# Redesigning a nanobody against Enterocin A Immunity

The target was the Enterocin A Immunity protein from *Listeria grayi*.

Target sequence: MFKKKDAELFLELIKSLYNNHHEDLGADLKSNLVKAASSIENKEELGLIAVKLYPFIVSEASEKDKFHPKELDDLMQYVLKKKNKYERWFNFNRVGLFR

Starting nanobody, numbered sequentially along the chain: QVQLQESGGGLVQPGGSLRLSCAASGRIFSSNVFSWFRQAPGKEREFVATALWGGTTTFYADSVQGRFTVSRDNAKNTVYLQMNSLKPEDTAVYYCAIKDLNDPDPNKYYWGQGTQVTVSS

Predicted structure:
Amino acid sequence: MFKKKDAELFLELIKSLYNNHHEDLGADLKSNLVKAASSIENKEELGLIAVKLYPFIVSEASEKDKFHPKELDDLMQYVLKKKNKYERWFNFNRVGLFR
Amino acid sequence: QVQLQESGGGLVQPGGSLRLSCAASGRIFSSNVFSWFRQAPGKEREFVATALWGGTTTFYADSVQGRFTVSRDNAKNTVYLQMNSLKPEDTAVYYCAIKDLNDPDPNKYYWGQGTQVTVSS
């Protein structure tokens, strides 16, 4: 229930960015948005998907002038939150690797 | 090699409908996306719609959202574009394209030959 609603939100954020700004996005980000959507559909772990997608979001934001679309910001905020939660969970479960 | 063949284009009046088909043959990538693009005279080729081959997720350009539907028939290795409420602005050559998600080149697409859609009174 939570997982399904969360997966739907993640996918909607990906689709919103892709659909509205396809012509303005770099090819690396576009390819990885589609990979992320495929991974979500295949029920892969959302936190891991976020970890894998995040570098491409950051790279896109860095290549543009100071202005970038709201949809990129919305996806970035979501992805960062999921990534940080996943990394905290991962680190907690690896005994002896606390910082 | 993957090969794509479009069909179903033609002349239609504004408000009408057309259904495009794209048949894929040859070596079909296990992890792929299928896309429709279009190119009007004197303009750059532009994105129309994308379907994930292995699932139900679809993407649409804002200009066609709600009017166009992409779908697929895995048994026939065929992807369709149902175009409703057609406008003169939809006049273009429509291309299908497939991309291997595992290929590191983000720009490598395999293209069909295109099919002409003309929306005119």

All structures and outcomes here came from computational prediction, and none was confirmed by experiment.

## F59Y

The first variant added a hydroxyl to F59 in the nanobody's CDR2, whose ring lay against the target's I14, K15, Y18, N19 and A37. The modelled interface deteriorated, and the starting design remained the current lead. The variant could not be placed reliably on the target, so its contacts were unknown. The ring may have occupied a space with little room for an extra polar group.

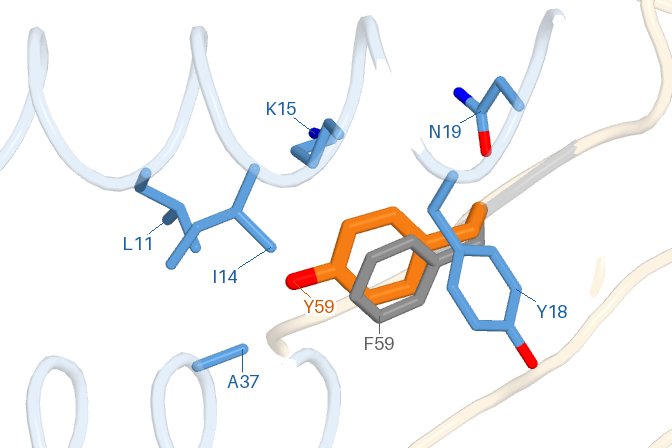
F59Y overlaid on the earlier design's pose, with the old side chain in gray, the new one in orange, and target residues including K15, Y18 and A37 in blue. Dashes in these pictures mark polar contacts in a single prediction; the description keeps to bonds found in a majority of the models.

## K99H

In CDR3, K99 only grazed the target's S31. Replacing it with histidine made the modelled interface deteriorate. No dependable pose emerged, but histidine is shorter than lysine and mostly uncharged, so a loss of reach or charge could have been responsible.

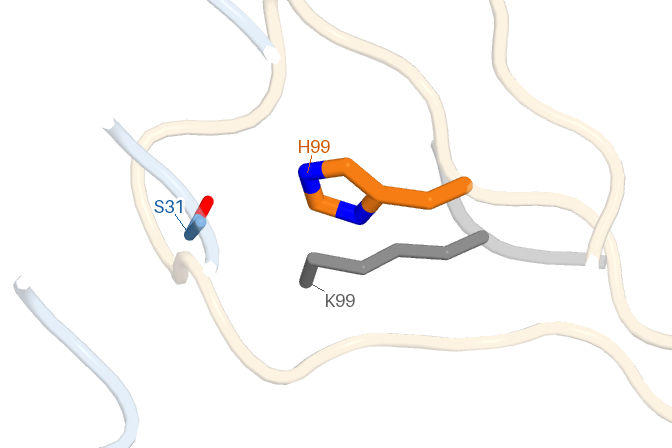
K99H beside the target's S31.

## G55R

G55 in CDR2 made only passing contact with the target's E41, and this change gave it a long, positively charged side chain. The modelled interface deteriorated. Arginine can pair with glutamate, but the prediction was too uncertain to show such a pair. Its length or charge may have been awkward at this point in the loop.

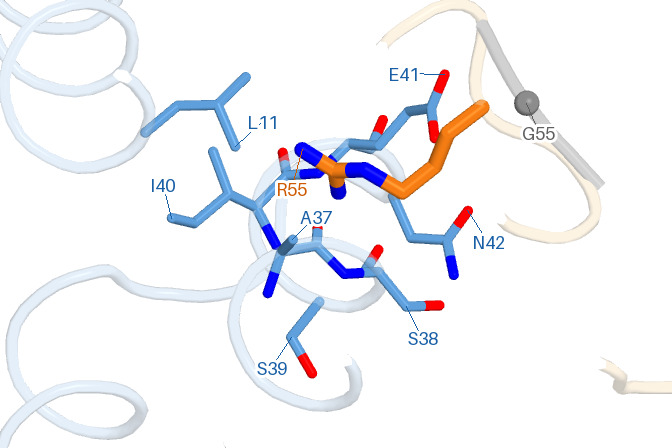
G55R overlaid on the earlier design's pose, near target residues including S38, E41 and N42.

## T58S

The nanobody's T58, also in CDR2, brushed the target's K15. Serine kept its hydroxyl and removed its methyl group. With that change the modelled interface deteriorated, leaving no trustworthy pose. The faint original contact did not explain the loss.

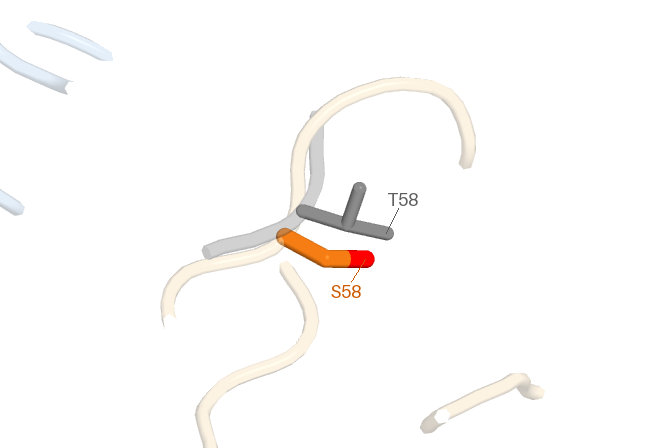
T58S, with no target residue close enough to be drawn.

## G55L

This variant put leucine in place of G55, the CDR2 glycine that skimmed the target's E41. The modelled interface improved, and G55L was carried forward in the current lead.

L55 rested against the target's S38 and E41. Elsewhere, the nanobody's F37 gained contact with target H22, its L101 reached target K35, and its L52 traded target A37 for V34. Leucine probably covered surface that glycine had left open, letting the nanobody settle a little differently.

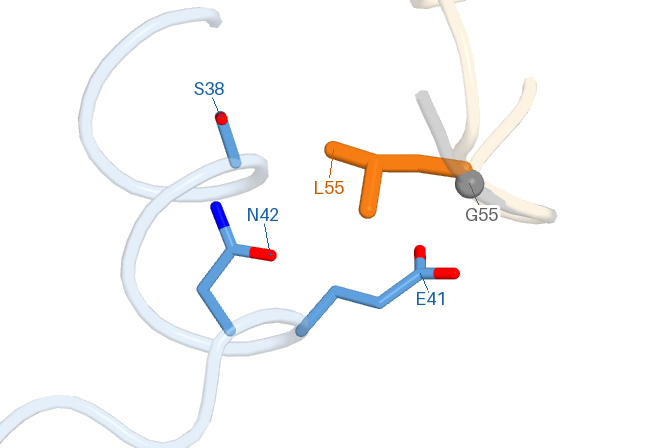
G55L with the target's S38, E41 and N42.

## L55N

Asparagine, similar in size to leucine but polar, next replaced L55 where it met the target's S38 and E41. The result was a deterioration of the modelled interface. N55 hardly reached E41, and the nanobody's T56 lost its backbone hydrogen bond to that residue, although its L52 regained target A37. This suggested that leucine's nonpolar surface mattered, even against polar neighbours, which have carbon atoms to pack against too.

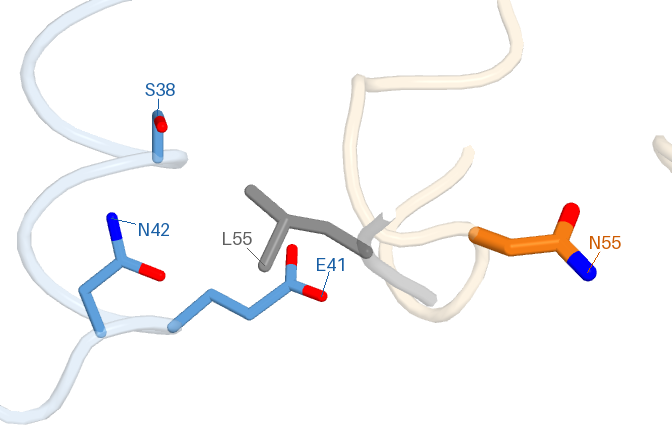
L55N with the target's S38, E41 and N42.

## T58S in the G55L background

With L55 in place, T58 still made only marginal contact with the target's K15, and it was changed to serine. The modelled interface deteriorated sharply, and the nanobody had no reliable placement. Threonine's branched side chain favors an extended backbone, so it may have helped shape CDR2, though the contacts could not establish that.

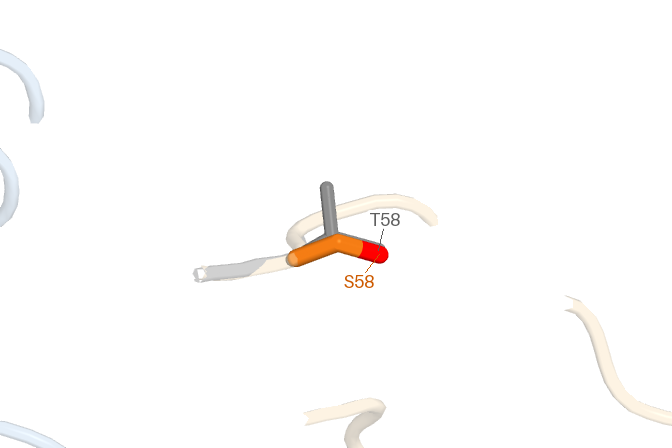
T58S, with no target residue within drawing distance.

## F59I

In the current lead, the nanobody's F59 pressed against the target's K15, Y18 and A37. Isoleucine kept the position hydrophobic while removing the ring. A large deterioration of the modelled interface followed, with no pose firm enough to inspect. Hydrophobicity alone seemed insufficient, perhaps because a short, branched side chain could not span the same surface.

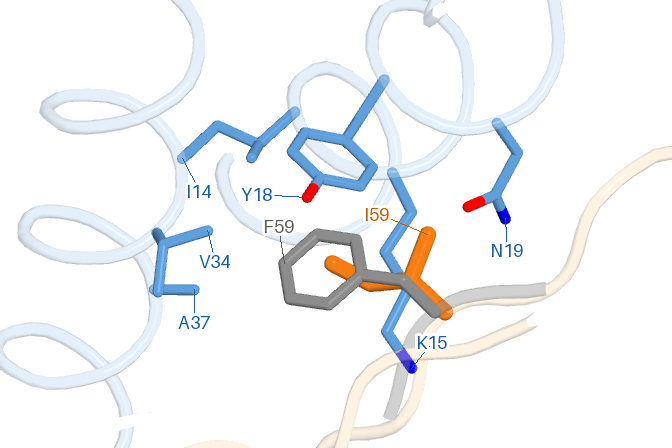
F59I overlaid on the earlier design's pose, among target residues including K15, Y18 and A37.

## L52W

L52 in CDR2 sat against the target's V34 and S38. When it became tryptophan, the modelled interface deteriorated greatly. The new contacts could not be read with confidence, but leucine already reached the target, and a much larger side chain plausibly held the two surfaces apart.

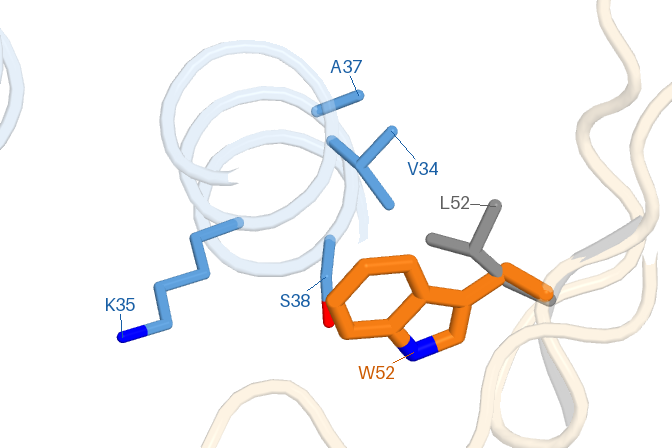
L52W overlaid on the earlier design's pose, with the target's V34, K35, A37 and S38.

## F29T

F29 in CDR1 had no consistent contact with the target, and this variant swapped it for the smaller, polar threonine. The modelled interface improved, so F29T joined G55L in the current lead.

T29 made no lasting contact either, and the gains appeared elsewhere. The nanobody's T50 now leaned on target Y18 and formed a hydrogen bond with it, while its K99 formed one with target S31. The effect was presumably indirect, perhaps through a shift in how the loops sat together.

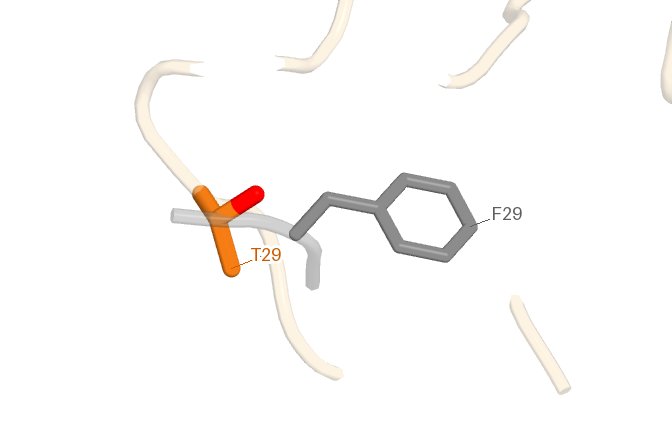
F29T, with no target residue near enough to appear.

## F59W

The nanobody's F59 now touched the target's K15, Y18, V34 and A37. Tryptophan kept the position aromatic and enlarged it. The modelled interface deteriorated severely, and no credible pose remained. As with tyrosine, the likely difficulty was fitting more atoms into a space that phenylalanine already filled.

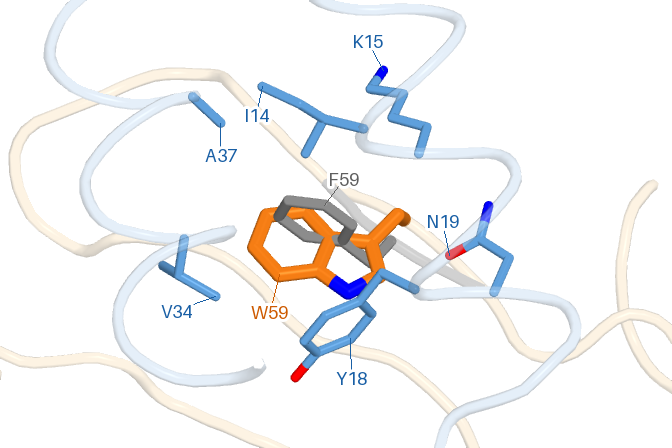
F59W overlaid on the earlier design's pose, among target residues including K15, Y18, V34 and A37.

## L101W

L101 in CDR3 lay across the target's S31, V34 and K35, with a backbone hydrogen bond to K35. Changing it to tryptophan caused the modelled interface to deteriorate by a wide margin. The variant's position on the target was uncertain. The bulky rings may have disrupted both the packing and the close approach that the hydrogen bond required.

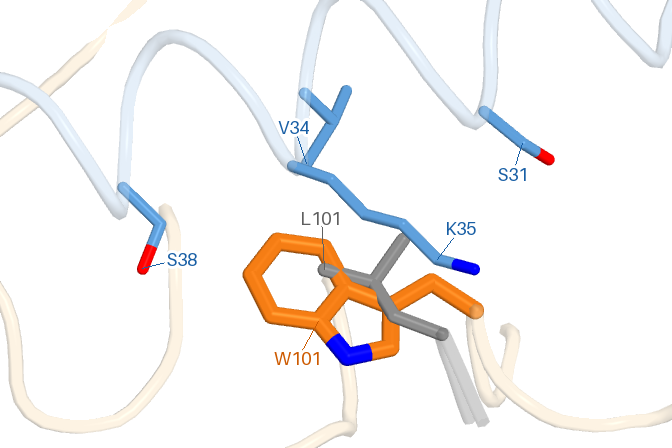
L101W with the target's S31, V34, K35 and S38.

## T57F

T57 in CDR2 held the target's E41 through both backbone and side-chain hydrogen bonds. Phenylalanine replaced it with a ring that had no hydroxyl. The modelled interface deteriorated steeply, without a dependable pose. Losing a hydrogen bond and crowding a charged glutamate with a nonpolar group could both have contributed.

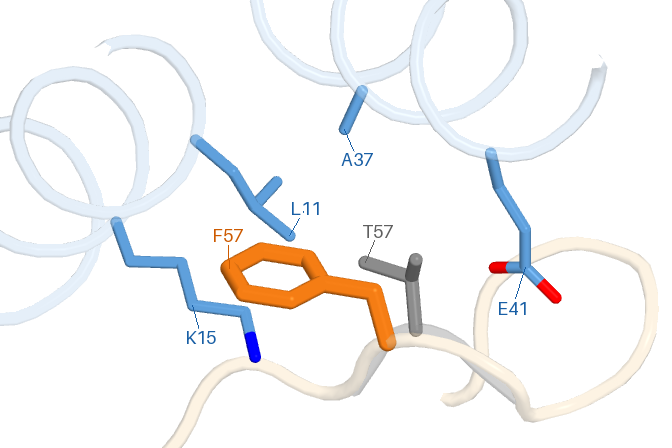
T57F overlaid on the earlier design's pose, with the target's L11, K15, A37 and E41.

## K99R

The nanobody's K99, by now hydrogen bonded to the target's S31, was changed to arginine. This improved the modelled interface, and the current lead took on K99R alongside F29T and G55L.

R99 kept the hydrogen bond and also packed against S31. Arginine preserves lysine's charge and reach while ending in a broad, flat group, which probably gave a fuller contact. That reading also fitted the earlier loss with the shorter histidine.

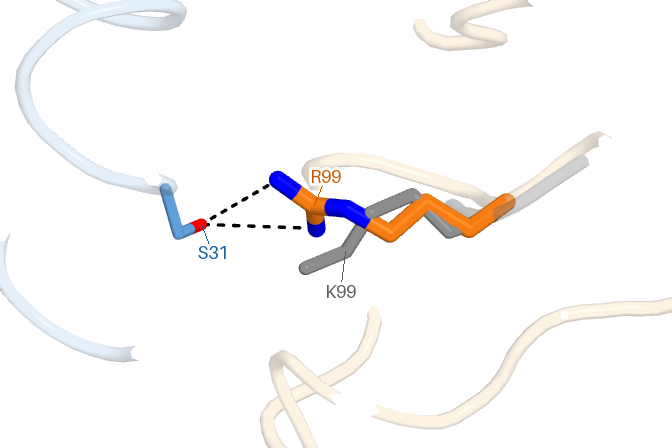
K99R beside the target's S31.

## F59Y in the F29T, G55L and K99R background

Tyrosine was tried at position 59 of the updated nanobody, where phenylalanine met the target's K15, Y18 and V34. Here the modelled interface deteriorated drastically, and the prediction settled on no clear arrangement. The changes made elsewhere had apparently done nothing to accommodate the hydroxyl.

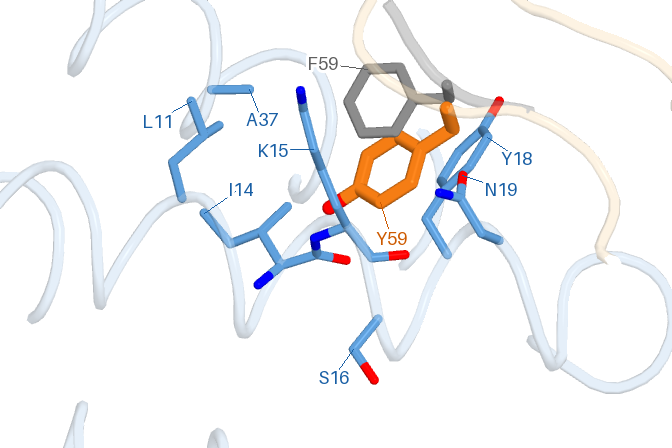
F59Y overlaid on the earlier design's pose, among target residues including I14, K15, Y18 and N19.

## T56E

T56 in CDR2 made backbone and side-chain hydrogen bonds to the target's E41. This change put a glutamate there, close to the target's own. The modelled interface was essentially unchanged, and the current lead kept threonine.

E56 retained the backbone bond and lost the other, while the nanobody's F59 gained contact with target A37. Either the side-chain bond mattered little or the new packing offset its loss.

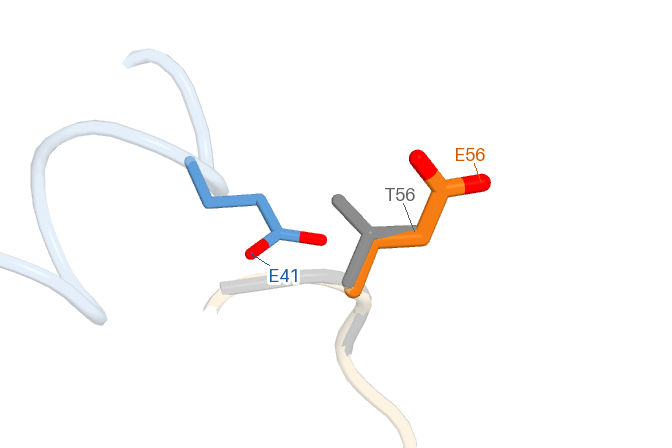
T56E beside the target's E41.

## T50Y

T50 in CDR2 both touched and hydrogen bonded to the target's Y18. Tyrosine offered a hydroxyl too, at the end of a much longer side chain. The modelled interface deteriorated heavily, and there was no reliable structure to examine. The ring probably crowded Y18 and carried the hydroxyl beyond its useful position.

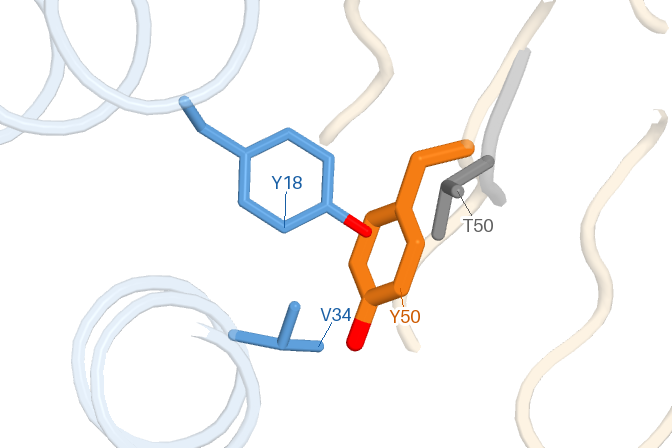
T50Y overlaid on the earlier design's pose, with the target's Y18 and V34.

## L55W

The nanobody's L55, still resting on the target's S38 and E41, was enlarged to tryptophan. The outcome was a major deterioration of the modelled interface. W55 did find contacts, with the target's E41 and N42, but it no longer packed on S38. Asparagine had also lost that contact, suggesting that leucine's particular fit against S38 counted for more than sheer hydrophobic area.

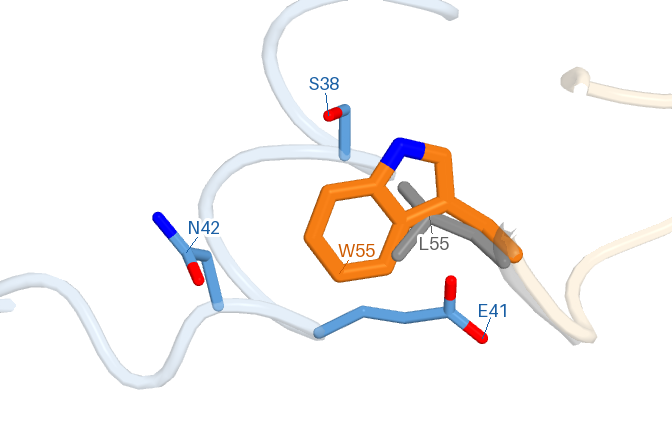
L55W with the target's S38, E41 and N42.

## F59L

Leucine replaced the nanobody's F59, whose ring lay on the target's K15, Y18 and V34. The modelled interface deteriorated sharply, and the variant could not be positioned with confidence. Like isoleucine, leucine presumably lacked the broad, flat face that suited this patch.

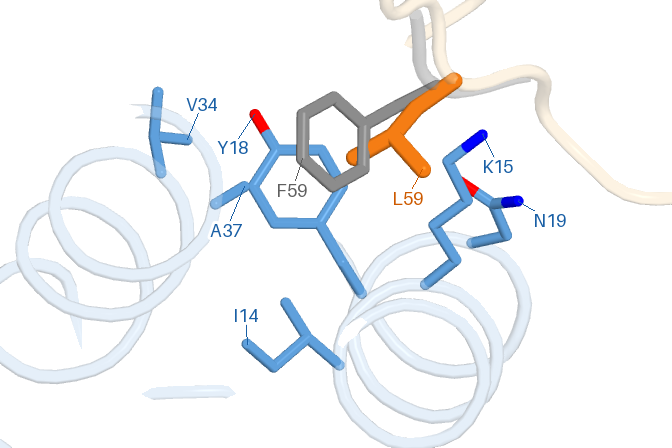
F59L overlaid on the earlier design's pose, among target residues including K15, Y18 and V34.

## The resulting design: F29T, G55L and K99R

The best design overall carried F29T, G55L and K99R, one change in each CDR. Its modelled interface was greatly improved over the start, and it was confidently placed on a helical surface of the target.

Final sequence: QVQLQESGGGLVQPGGSLRLSCAASGRITSSNVFSWFRQAPGKEREFVATALWGLTTTFYADSVQGRFTVSRDNAKNTVYLQMNSLKPEDTAVYYCAIRDLNDPDPNKYYWGQGTQVTVSS

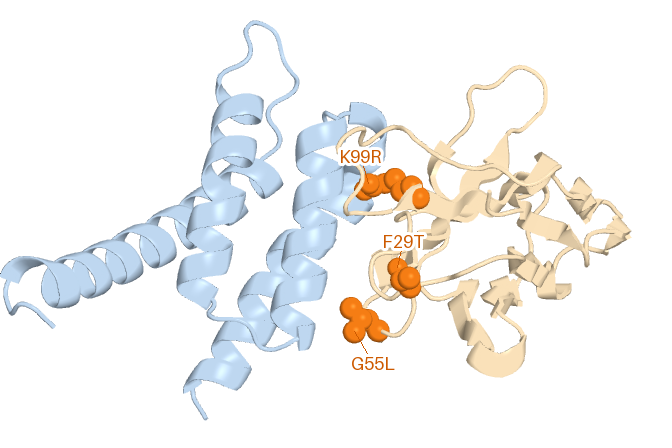
The whole final complex, with the target in pale blue, the nanobody in pale orange, and the side chains changed by F29T, G55L and K99R as orange spheres.

## What this target wants from a binder

The predictions favored a closely fitted CDR2 built around F59, which lay against the target's K15, Y18 and V34. Neither larger aromatics nor aliphatic side chains could stand in for it. They also favored medium-sized hydrophobic residues along the target's stretch from V34 to E41: the nanobody's L52 on V34 and S38, its L55 on S38 and E41, and its L101 on V34 and K35.

For polar contacts, the predictions favored threonine at nanobody positions 50 and 57, bonding to target Y18 and E41 respectively, and arginine at 99, reaching target S31. Threonine was also preferred to serine at 58 and to phenylalanine at 29, possibly for its effect on loop shape. Position 56 tolerated glutamate, with its backbone bond to target E41 intact.

Other contacts were present but never tested by a change. The nanobody's framework residues F37 and F47 met target H22, with F47 also engaging target Y18 and E23. Its Y60 made a backbone hydrogen bond to target N19, and its P106 rested on target A27 and D28.

The main thing the predictions disfavored was added bulk where a side chain already reached the target: tryptophan at nanobody positions 52, 55, 59 or 101, tyrosine at 50 or 59, and phenylalanine at 57. They also argued against asparagine or arginine at 55 and histidine at 99. The changes they favored came at positions that began with little or no contact, leaving the established contact residues in place.